Designing a minibinder against a Legionella IcmL-like protein

The target was an IcmL-like protein from Legionella, possibly a single domain of it: MNKKYFCCMLFLSLYFSSIAHSFGDSYVTDWTQKTLIETLSASYFDTPQDVALVRKKYSQAAWEPMSAFFNKELKMIDKQKLVIHPKPLTEPKITNLTDCISDQCWRVNQSFNIPELHMNIDFSLLVVSASPSGDSPFLIQSVNMNVHHY

The starting design was a 71-residue minibinder: PAYWPEADEPLSAGDVDPNDPDLQQVAVDDDEMFVYDLKTKKSYYVKKASFASPEAFEEVVRRVQARSEAQ

Structure prediction before any mutation:
């Protein structure tokens, strides 16, 4: 057997194992990034239906505090007719799994730039599995933000 | 616009009870912490300048954060 092909097969096997090991993690982190982009992509012409679709991805305990925090920014968006284009600054990453009691929750961190509002935000989200009957595979149960104005 | 829930203007608090299970830390910056009371639906800015020292402020921030994340 040619040793050259043995090394290639071994390398491919290690590569596939790495991908398979992290498959579930990438699903929740991709969903979280997409949800944060949808949340932060606010515009003055948003309809109640646009917001309702995003709100369904949050628990009441996560949505109400977050919306209270952004109340001033939402009023500015309406008054100044802004369209917000959030920019990811980091990849979404699962951190500190010791806060989760079960395999059905994740602490996901990701940072965003919001240039129209002159803000950078470091998000830390508690993401949980959603009900099988729900429209979404996950739910954001809590939102914490480190905010940097510039 | 008004499609996100309207909230009352945030209040100012000199301190908060970090053990209050209804308080949720929402946002922190260099000068203040924004907390939301899930029971009363009131929000508060807790200002670093209201504390005897930066370390006292940071301790309250840590305690509220730890409780909020456990919920």
């Amino acid at each position: 057997m040619n040793k050259k092909y043995f090394c290639c097969m071994l390398f491919l096997s290690l590569y596939f194992s790495s991908i398979a090991h992290s498959f579930g993690d990438s699903y929740v982190t991709d969903w979280t990034q997409k949800t944060l982009i949808e949340t932060l992509s606010a515009s003055y012409f948003d309809t109640p239906q646009d917001v309702a679709l995003v709100r369904k991805k949050y628990s009441q305990a996560a949505w109400e505090p977050m919306s209270a925090f952004f109340n001033k920014e939402l009023k500015m968006i309406d008054k100044q007719k802004l369209v917000i284009h959030p920019k990811p600054l980091t990849e979404p990453k699962i951190t500190n799994l010791t806060d989760c009691i079960s395999d059905q929750c994740w602490r996901v961190n990701q940072s965003f730039n919001i240039p129209e509002l002159h803000m950078n935000i470091d998000f830390s989200l508690l993401v949980v599995s959603a009900s099988p009957s729900g429209d979404s595979p996950f739910l954001i149960q809590s939102v914490n933000m480190n905010v940097h104005h510039y | 616009p008004a499609y996100w829930p309207e909230a009352d203007e945030p209040l100012s608090a000199g301190d908060v009870d970090p053990n209050d299970p209804d308080l949720q830390q929402v946002a922190v910056d260099d000068d203040e912490m924004f907390v939301y009371d899930l029971k009363t639906k009131k929000s508060y800015y807790v200002k670093k300048a209201s504390f005897a020292s930066p370390e006292a402020f940071e301790e309250v921030v840590r305690r509220v954060q730890a409780r909020s994340e456990a919920q």

Its first strand paired with the target's strand through backbone hydrogen bonds from Val26 and Val28 to target Met145 and Val147. Binder Phe34, Tyr36 and Leu38 covered a target helix between Ala61 and Phe69, where binder Lys41 formed a salt bridge with Glu64. The binder's N-terminal loop set Trp4 against target residues including Val51, Trp63, Phe70 and Leu74.

All structures and changes in binding described here were computed, not measured. Each variant was built on the baseline, the best design up to then, and compared with it.

Variant 1. Pro1→Met + Tyr3→Glu + Trp4→Leu + Gln24→Ile ranked lower. Binder Ile24 gained contact with target Pro65, but the three new loop residues had no lasting hold on the target, and the binder sat differently. Losing the loop's hydrophobic contacts, including those to target Val51 and Trp63, probably outweighed the gain.

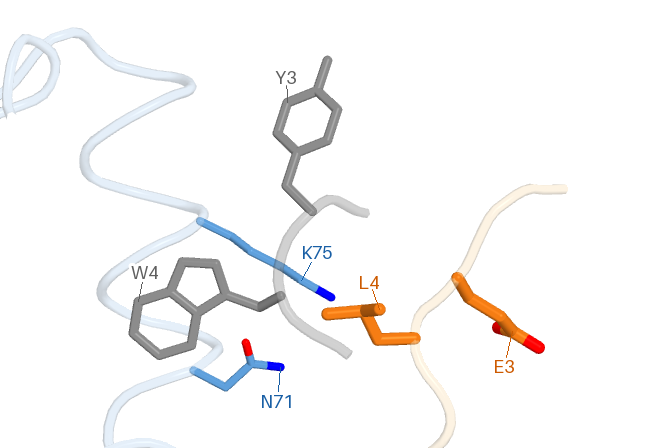
Trp4→Leu and Tyr3→Glu near target Asn71 and Lys75, with the old binder laid onto the new pose, old side chains gray, new ones orange and target residues blue. Dashes in these pictures mark polar contacts in a single prediction; the text follows the consensus of the predictions, so the two can differ.

Variant 2. With Pro1→Ala + Ala7→Pro + Lys41→Arg, predicted affinity increased, and this became the baseline. Binder Arg41 kept the salt bridge to target Glu64 and added a hydrogen bond to Gln60, as arginine's broad, many-donor head allows. Binder Ala1 and Pro7 only grazed the target, while Glu6 found target Lys75. No swap can be credited alone.

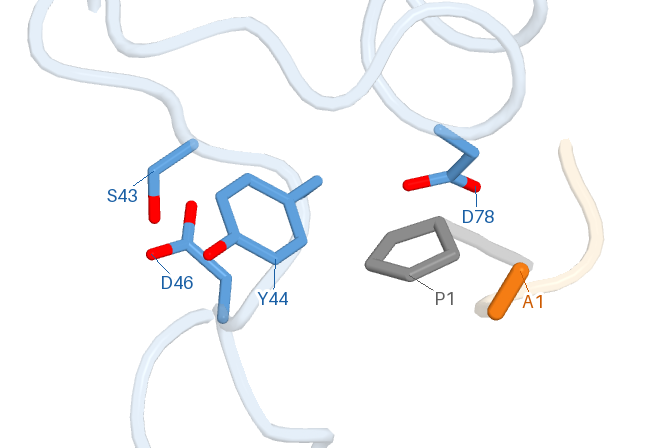
Pro1→Ala with target Ser43, Tyr44, Asp46 and Asp78.

Variant 3. Pro7→Lys + Gln24→Glu + Tyr36→Lys made the modelled interaction much weaker. Binder Tyr36 had lain across target Ala61, Glu64 and Pro65 and hydrogen-bonded to Glu64; lysine managed only a bond to the Ala61 backbone. Binder Arg41 also lost its salt bridge. A flexible chain seemed a poor substitute for the flat ring.

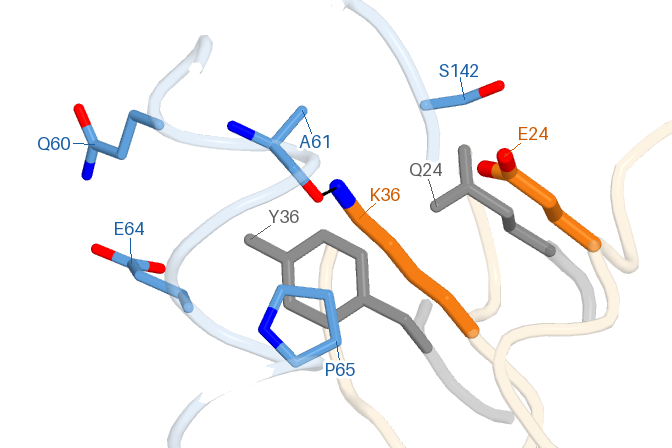
Tyr36→Lys and Gln24→Glu with target Gln60, Ala61, Glu64, Pro65 and Ser142.

Variant 4. Glu6→Ala + Ala27→Phe + Tyr45→Leu + Glu69→Arg ranked far lower. Binder Arg69 gained hydrogen bonds to target Asn144 and Asn146, but Leu45 lost touch with target Phe69, and both the Glu6 and Arg41 salt bridges broke. Binder Phe27 reached the same partners as alanine, so its bulk may have contributed to the binder's changed position.

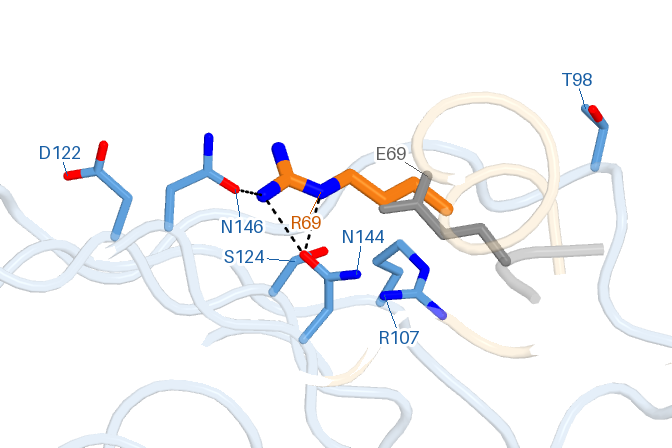
Glu69→Arg with target Thr98, Arg107, Asp122, Ser124, Asn144 and Asn146.

Variant 5. Predicted affinity decreased sharply with Glu6→Asn + Ala27→Asp, and the binder could not be placed reliably. Binder Ala27 had rested against target Phe69 and Met145, where burying a carboxylate would probably be costly. The other swap removed the charge that had paired with target Lys75.

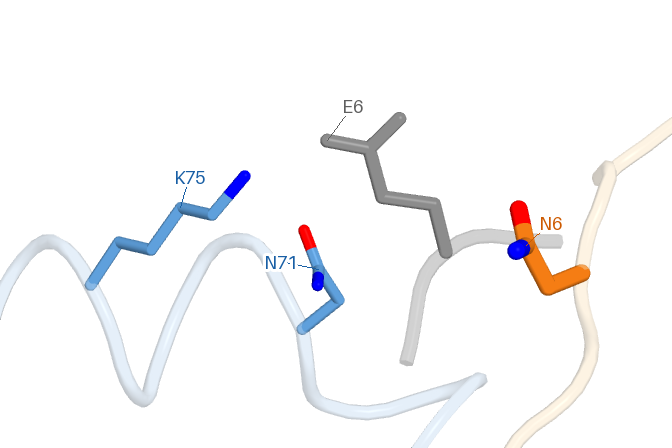
Glu6→Asn near target Asn71 and Lys75, with the variant laid onto the earlier design's pose.

Variant 6. Val26→Ser + Leu38→Val + Arg41→Ser greatly weakened the modelled interaction. Binder Ser26 kept the strand pairing but offered target Pro65 less nonpolar surface. Binder Ser41 was too short to replace arginine's bonds to target Gln60 and Glu64. The binder moved, and its Tyr36 lost the hydrogen bond to Glu64.

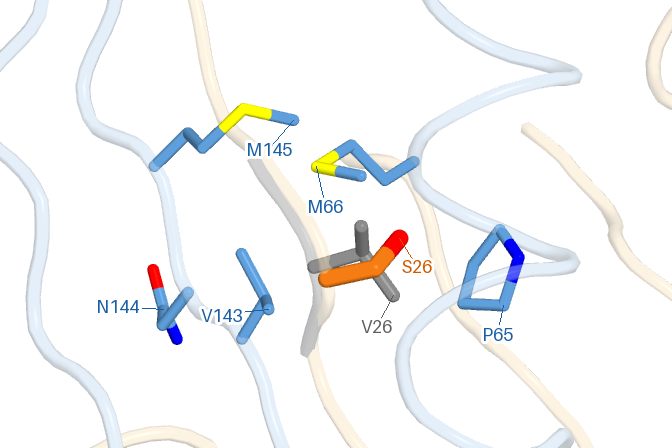
Val26→Ser with target Pro65, Met66, Val143, Asn144 and Met145.

Variant 7. Glu6→Trp + Gln25→Met ranked much lower. The binder gave up the Glu6 salt bridge to target Lys75 and the Gln25 hydrogen bond to target Asn144. Neither hydrophobic replacement settled against the target, suggesting that these polar partners had little use for extra nonpolar surface.

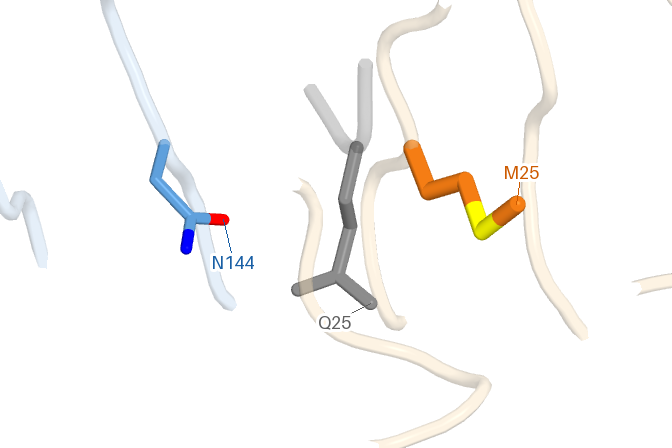
Gln25→Met with target Asn144.

Variant 8. For Glu6→Asn + Phe34→Met + Ala70→Gly, predicted affinity decreased steeply. Binder Asn6 traded a salt bridge for hydrogen bonds to target Asn71 and Lys75, and Met34 kept the ring's partners, target Pro65, Ala68 and Phe69. The contacts explain little here, though glycine may have loosened the binder's helix.

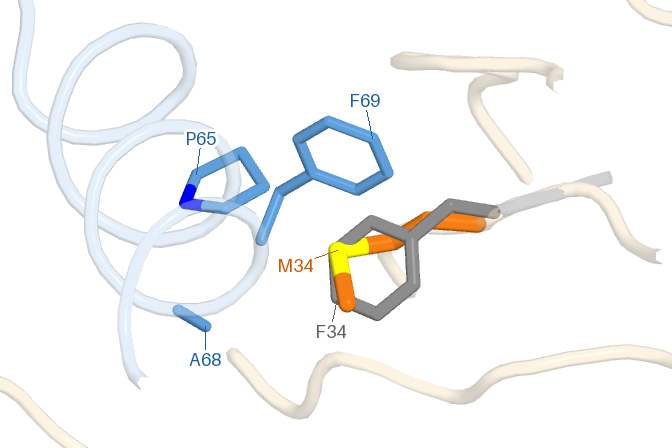
Phe34→Met with target Pro65, Ala68 and Phe69.

Variant 9. Glu6→Asp + Val26→Leu left the modelled interaction much weaker. Binder Asp6 kept the salt bridge to target Lys75, and Leu26 kept the strand pairing while also reaching target Met66. Lost contacts therefore do not explain the result. Leucine may suit the strand less than β-branched valine, and binder Glu69 now lay near the like-charged target Asp99.

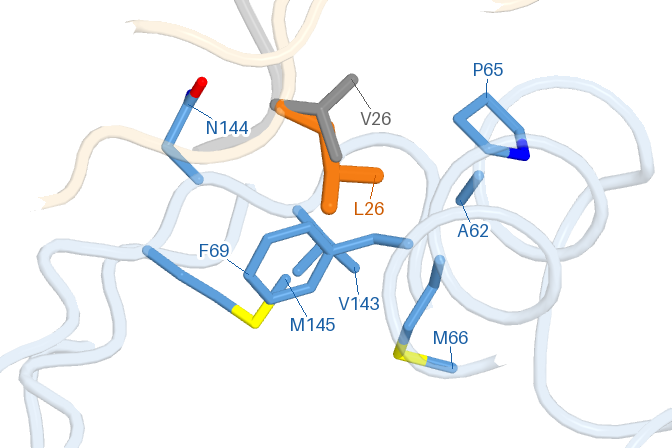
Val26→Leu with target Ala62, Pro65, Met66, Phe69, Val143, Asn144 and Met145.

Variant 10. Tyr36→Glu + Glu69→Asp ranked far below the baseline. Binder Glu36 retained only target Pro65 among the ring's partners and brought a negative charge toward target Glu64, whose salt bridge with binder Arg41 disappeared. The shorter binder Asp69 also lost most of its hold on target Arg107.

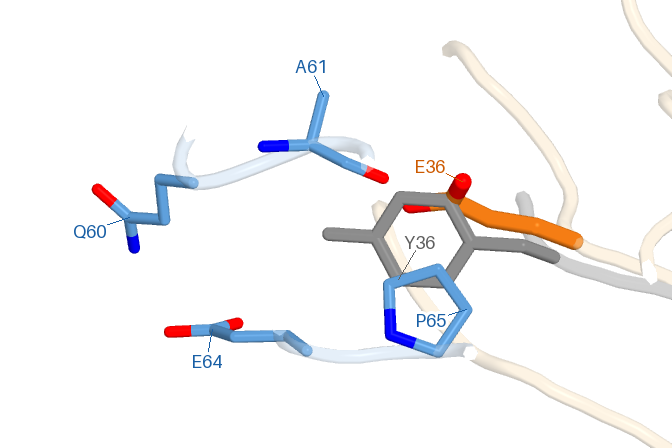
Tyr36→Glu with target Gln60, Ala61, Glu64 and Pro65.

Variant 11. Trp4→Phe + Pro5→Arg + Glu69→Trp left predicted affinity about the same, so the baseline stayed. Binder Phe4 met target Trp63 and Ser67 but let go of Val51, Asn71 and Leu74, while Arg5 only brushed target Ala68. Binder Trp69 spread over target Arg107, Ser124 and Asn144. Gains and losses may have cancelled.

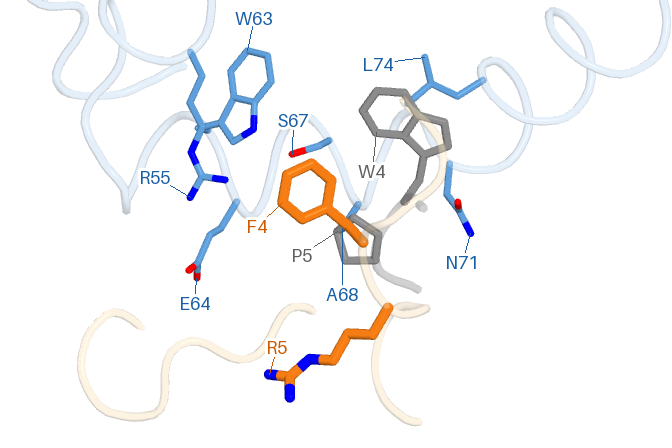
Trp4→Phe and Pro5→Arg with target Arg55, Trp63, Glu64, Ser67, Ala68, Asn71 and Leu74.

Variant 12. Ala1→Phe + Ala2→Val + Glu6→Arg + Tyr36→Glu caused a large decrease in predicted affinity. The first two residues found no lasting partner, and binder Arg6 lay against target Asn71 instead of pairing with Lys75. As in variant 10, binder Glu36 held only target Pro65, again suggesting that the ring mattered.

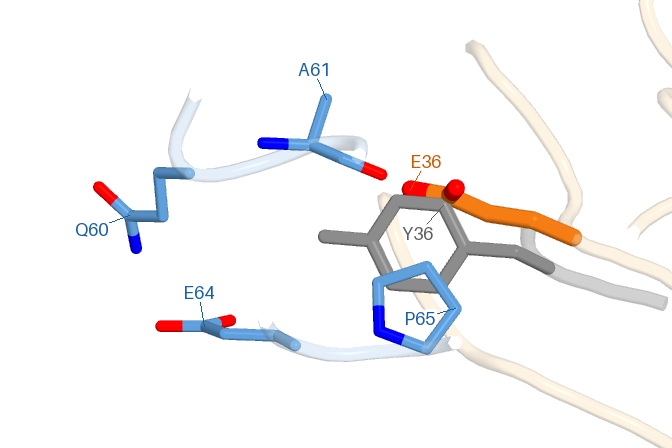
Tyr36→Glu with target Gln60, Ala61, Glu64 and Pro65.

Variant 13. Glu6→Asp + Gln24→Glu + Tyr36→Leu ranked much lower, and its placement was too uncertain for contacts to be read. Leucine lacks the flat face and hydroxyl that binder Tyr36 had presented to target Glu64 and Pro65, though the other swaps may share the blame.

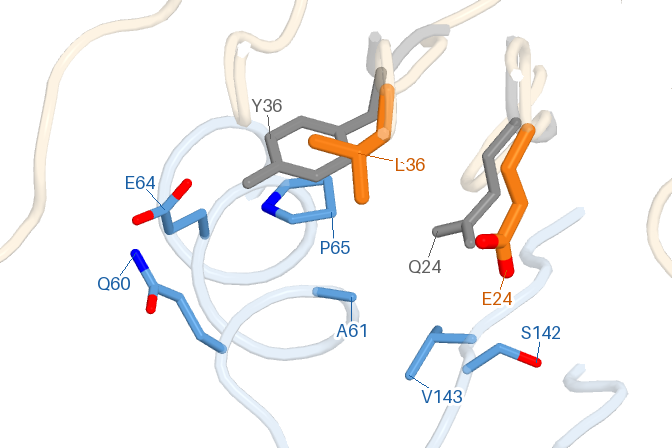
Tyr36→Leu and Gln24→Glu with target Gln60, Ala61, Glu64, Pro65, Ser142 and Val143.

Variant 14. The modelled interaction got far weaker with Pro5→Leu + Val26→Asn + Asp29→Glu + Ala70→Gly, and no dependable arrangement emerged. Binder Val26 had sat against target Pro65 while pairing with Met145. Asparagine is polar and a poorer strand former, making it one plausible cause among the four.

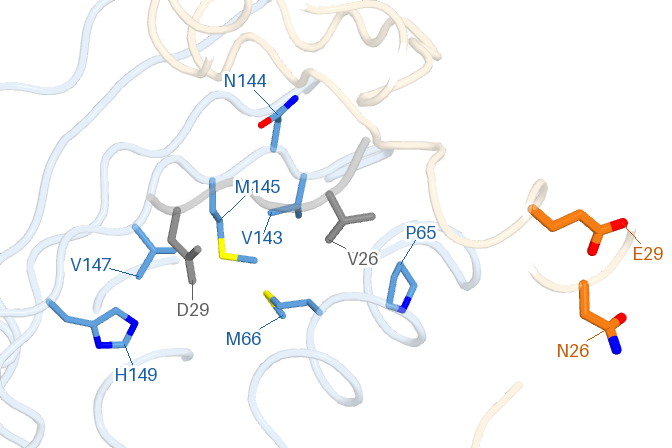
Val26→Asn and Asp29→Glu near target Pro65, Met66, Met145, Val147 and His149, with the variant laid onto the earlier design's pose.

Variant 15. Ala27→Gly + Arg41→Gln + Tyr45→Phe decreased predicted affinity substantially. Without a methyl group, binder Gly27 hardly reached target Phe69 and Met145. Binder Gln41 lost arginine's bonds to target Gln60 and Glu64, and binder Tyr36 let go of Glu64 too. Binder Phe45 still met target Phe69, making that swap the least likely cause.

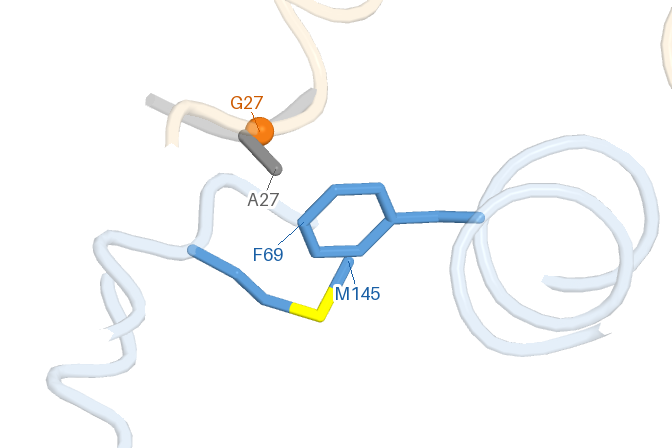
Ala27→Gly with target Phe69 and Met145.

Variant 16. Ala2→Leu + Trp4→Pro ranked higher and was carried forward as the baseline. Binder Pro4 kept tryptophan's contacts with target Ser67 and Leu74 and its backbone hydrogen bond to Asn71, while Tyr3 gained contact with target Asp78. Binder Leu2 had no settled partner. Proline may have stiffened the loop usefully, but the contacts alone do not establish why.

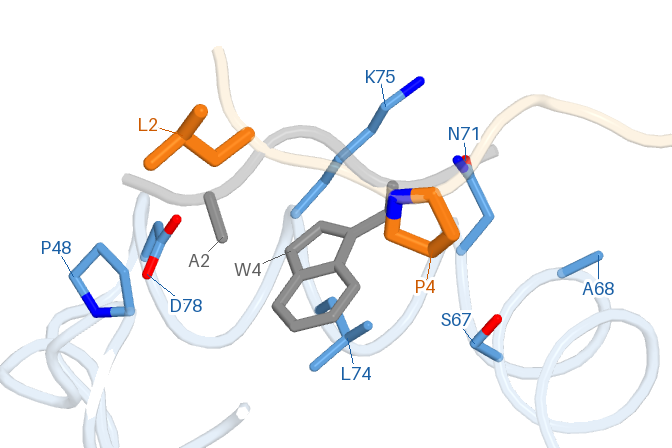
Trp4→Pro and Ala2→Leu with target Pro48, Ser67, Ala68, Asn71, Leu74, Lys75 and Asp78.

Variant 17. Tyr3→Glu + Pro5→Gly + Asp8→Pro + Asp29→Thr strengthened the modelled interaction and became the baseline. Binder Glu3 left tyrosine's site near target Asp78 to form a salt bridge with Arg55 and a hydrogen bond with Trp63. Binder Gly5 bonded through its backbone to target Ser67 and Asn71, Pro8 met target Ala68, and Thr29 added target Phe69. Binder Ala1 bonded to the backbone of target Glu38 and Thr39, while the Glu6 salt bridge was lost. Glu3 had found no partner in variant 1, so its fit probably depended on the surrounding loop.

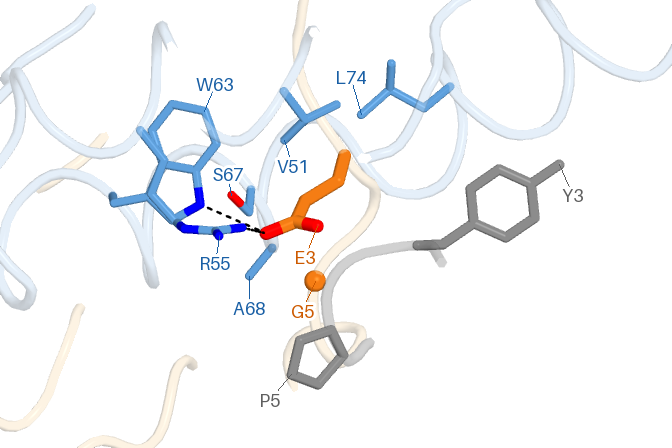
Tyr3→Glu and Pro5→Gly with target Val51, Arg55, Trp63, Ser67, Ala68 and Leu74, with the old binder laid onto the new pose.

Variant 18. Leu2→Ile + Pro7→His ranked about level and was not kept. Binder Leu2 had by now settled against target Thr39, Trp63, Phe70 and Leu74; isoleucine exchanged Phe70 for Met66 and Ser67. Binder His7 added target Lys72, but Glu3 lost its hold on target Trp63 and Ser67, possibly offsetting any gain.

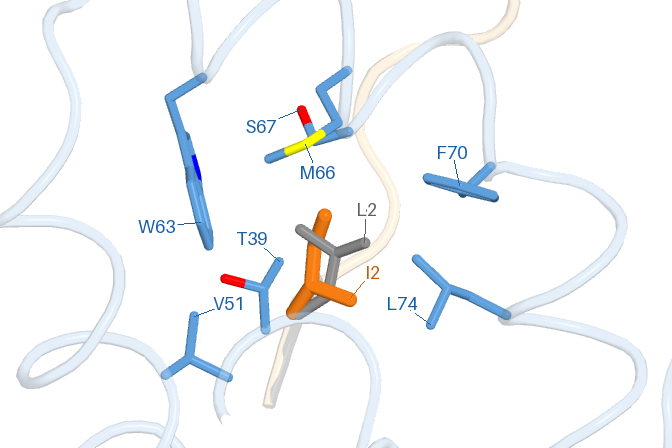
Leu2→Ile with target Thr39, Val51, Trp63, Met66, Ser67, Phe70 and Leu74.

The best design was variant 17, which also carried the swaps from variants 2 and 16. It ranked far higher than the start and had a confidently predicted interface: ALEPGEPPEPLSAGDVDPNDPDLQQVAVTDDEMFVYDLKTRKSYYVKKASFASPEAFEEVVRRVQARSEAQ

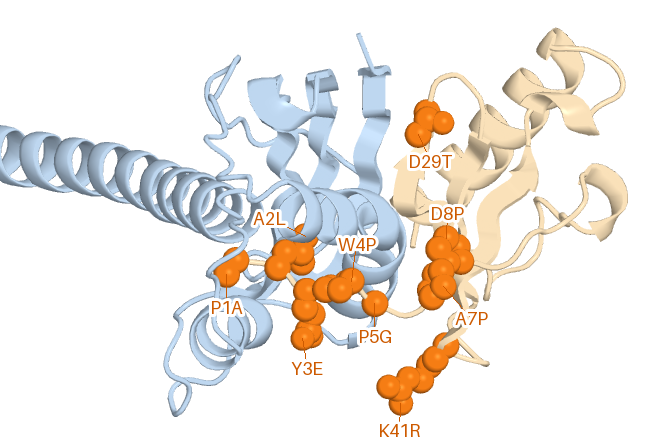
The whole final complex, with the target pale blue, the binder pale orange and side chains that differ from the start as orange spheres.

Since swaps always came in groups, preferences at single positions remain inferences. The predictions favor a binder strand paired with target Met145 and Val147, with Gln25 bonding to target Asn144, valine at 26 and a small nonpolar alanine at 27. On the target's helix, they favor Phe34 against Phe69, the ring of Tyr36 over Ala61 and Pro65, and both the Tyr36 hydroxyl and the positive charge of Arg41 engaging Glu64.

In the binder's N-terminal loop, they favor leucine or isoleucine at 2 for the hydrophobic patch around target Trp63 and Leu74, and acidic Glu3 for target Arg55, set in a loop with Pro4, Gly5 and Pro8. They weigh against polar residues or leucine at binder position 26, charge, bulk or glycine at 27, losing the ring at 36, and shorter neutral side chains at 41. Every variant that replaced binder Glu6 also ranked lower, although the best design did without its salt bridge.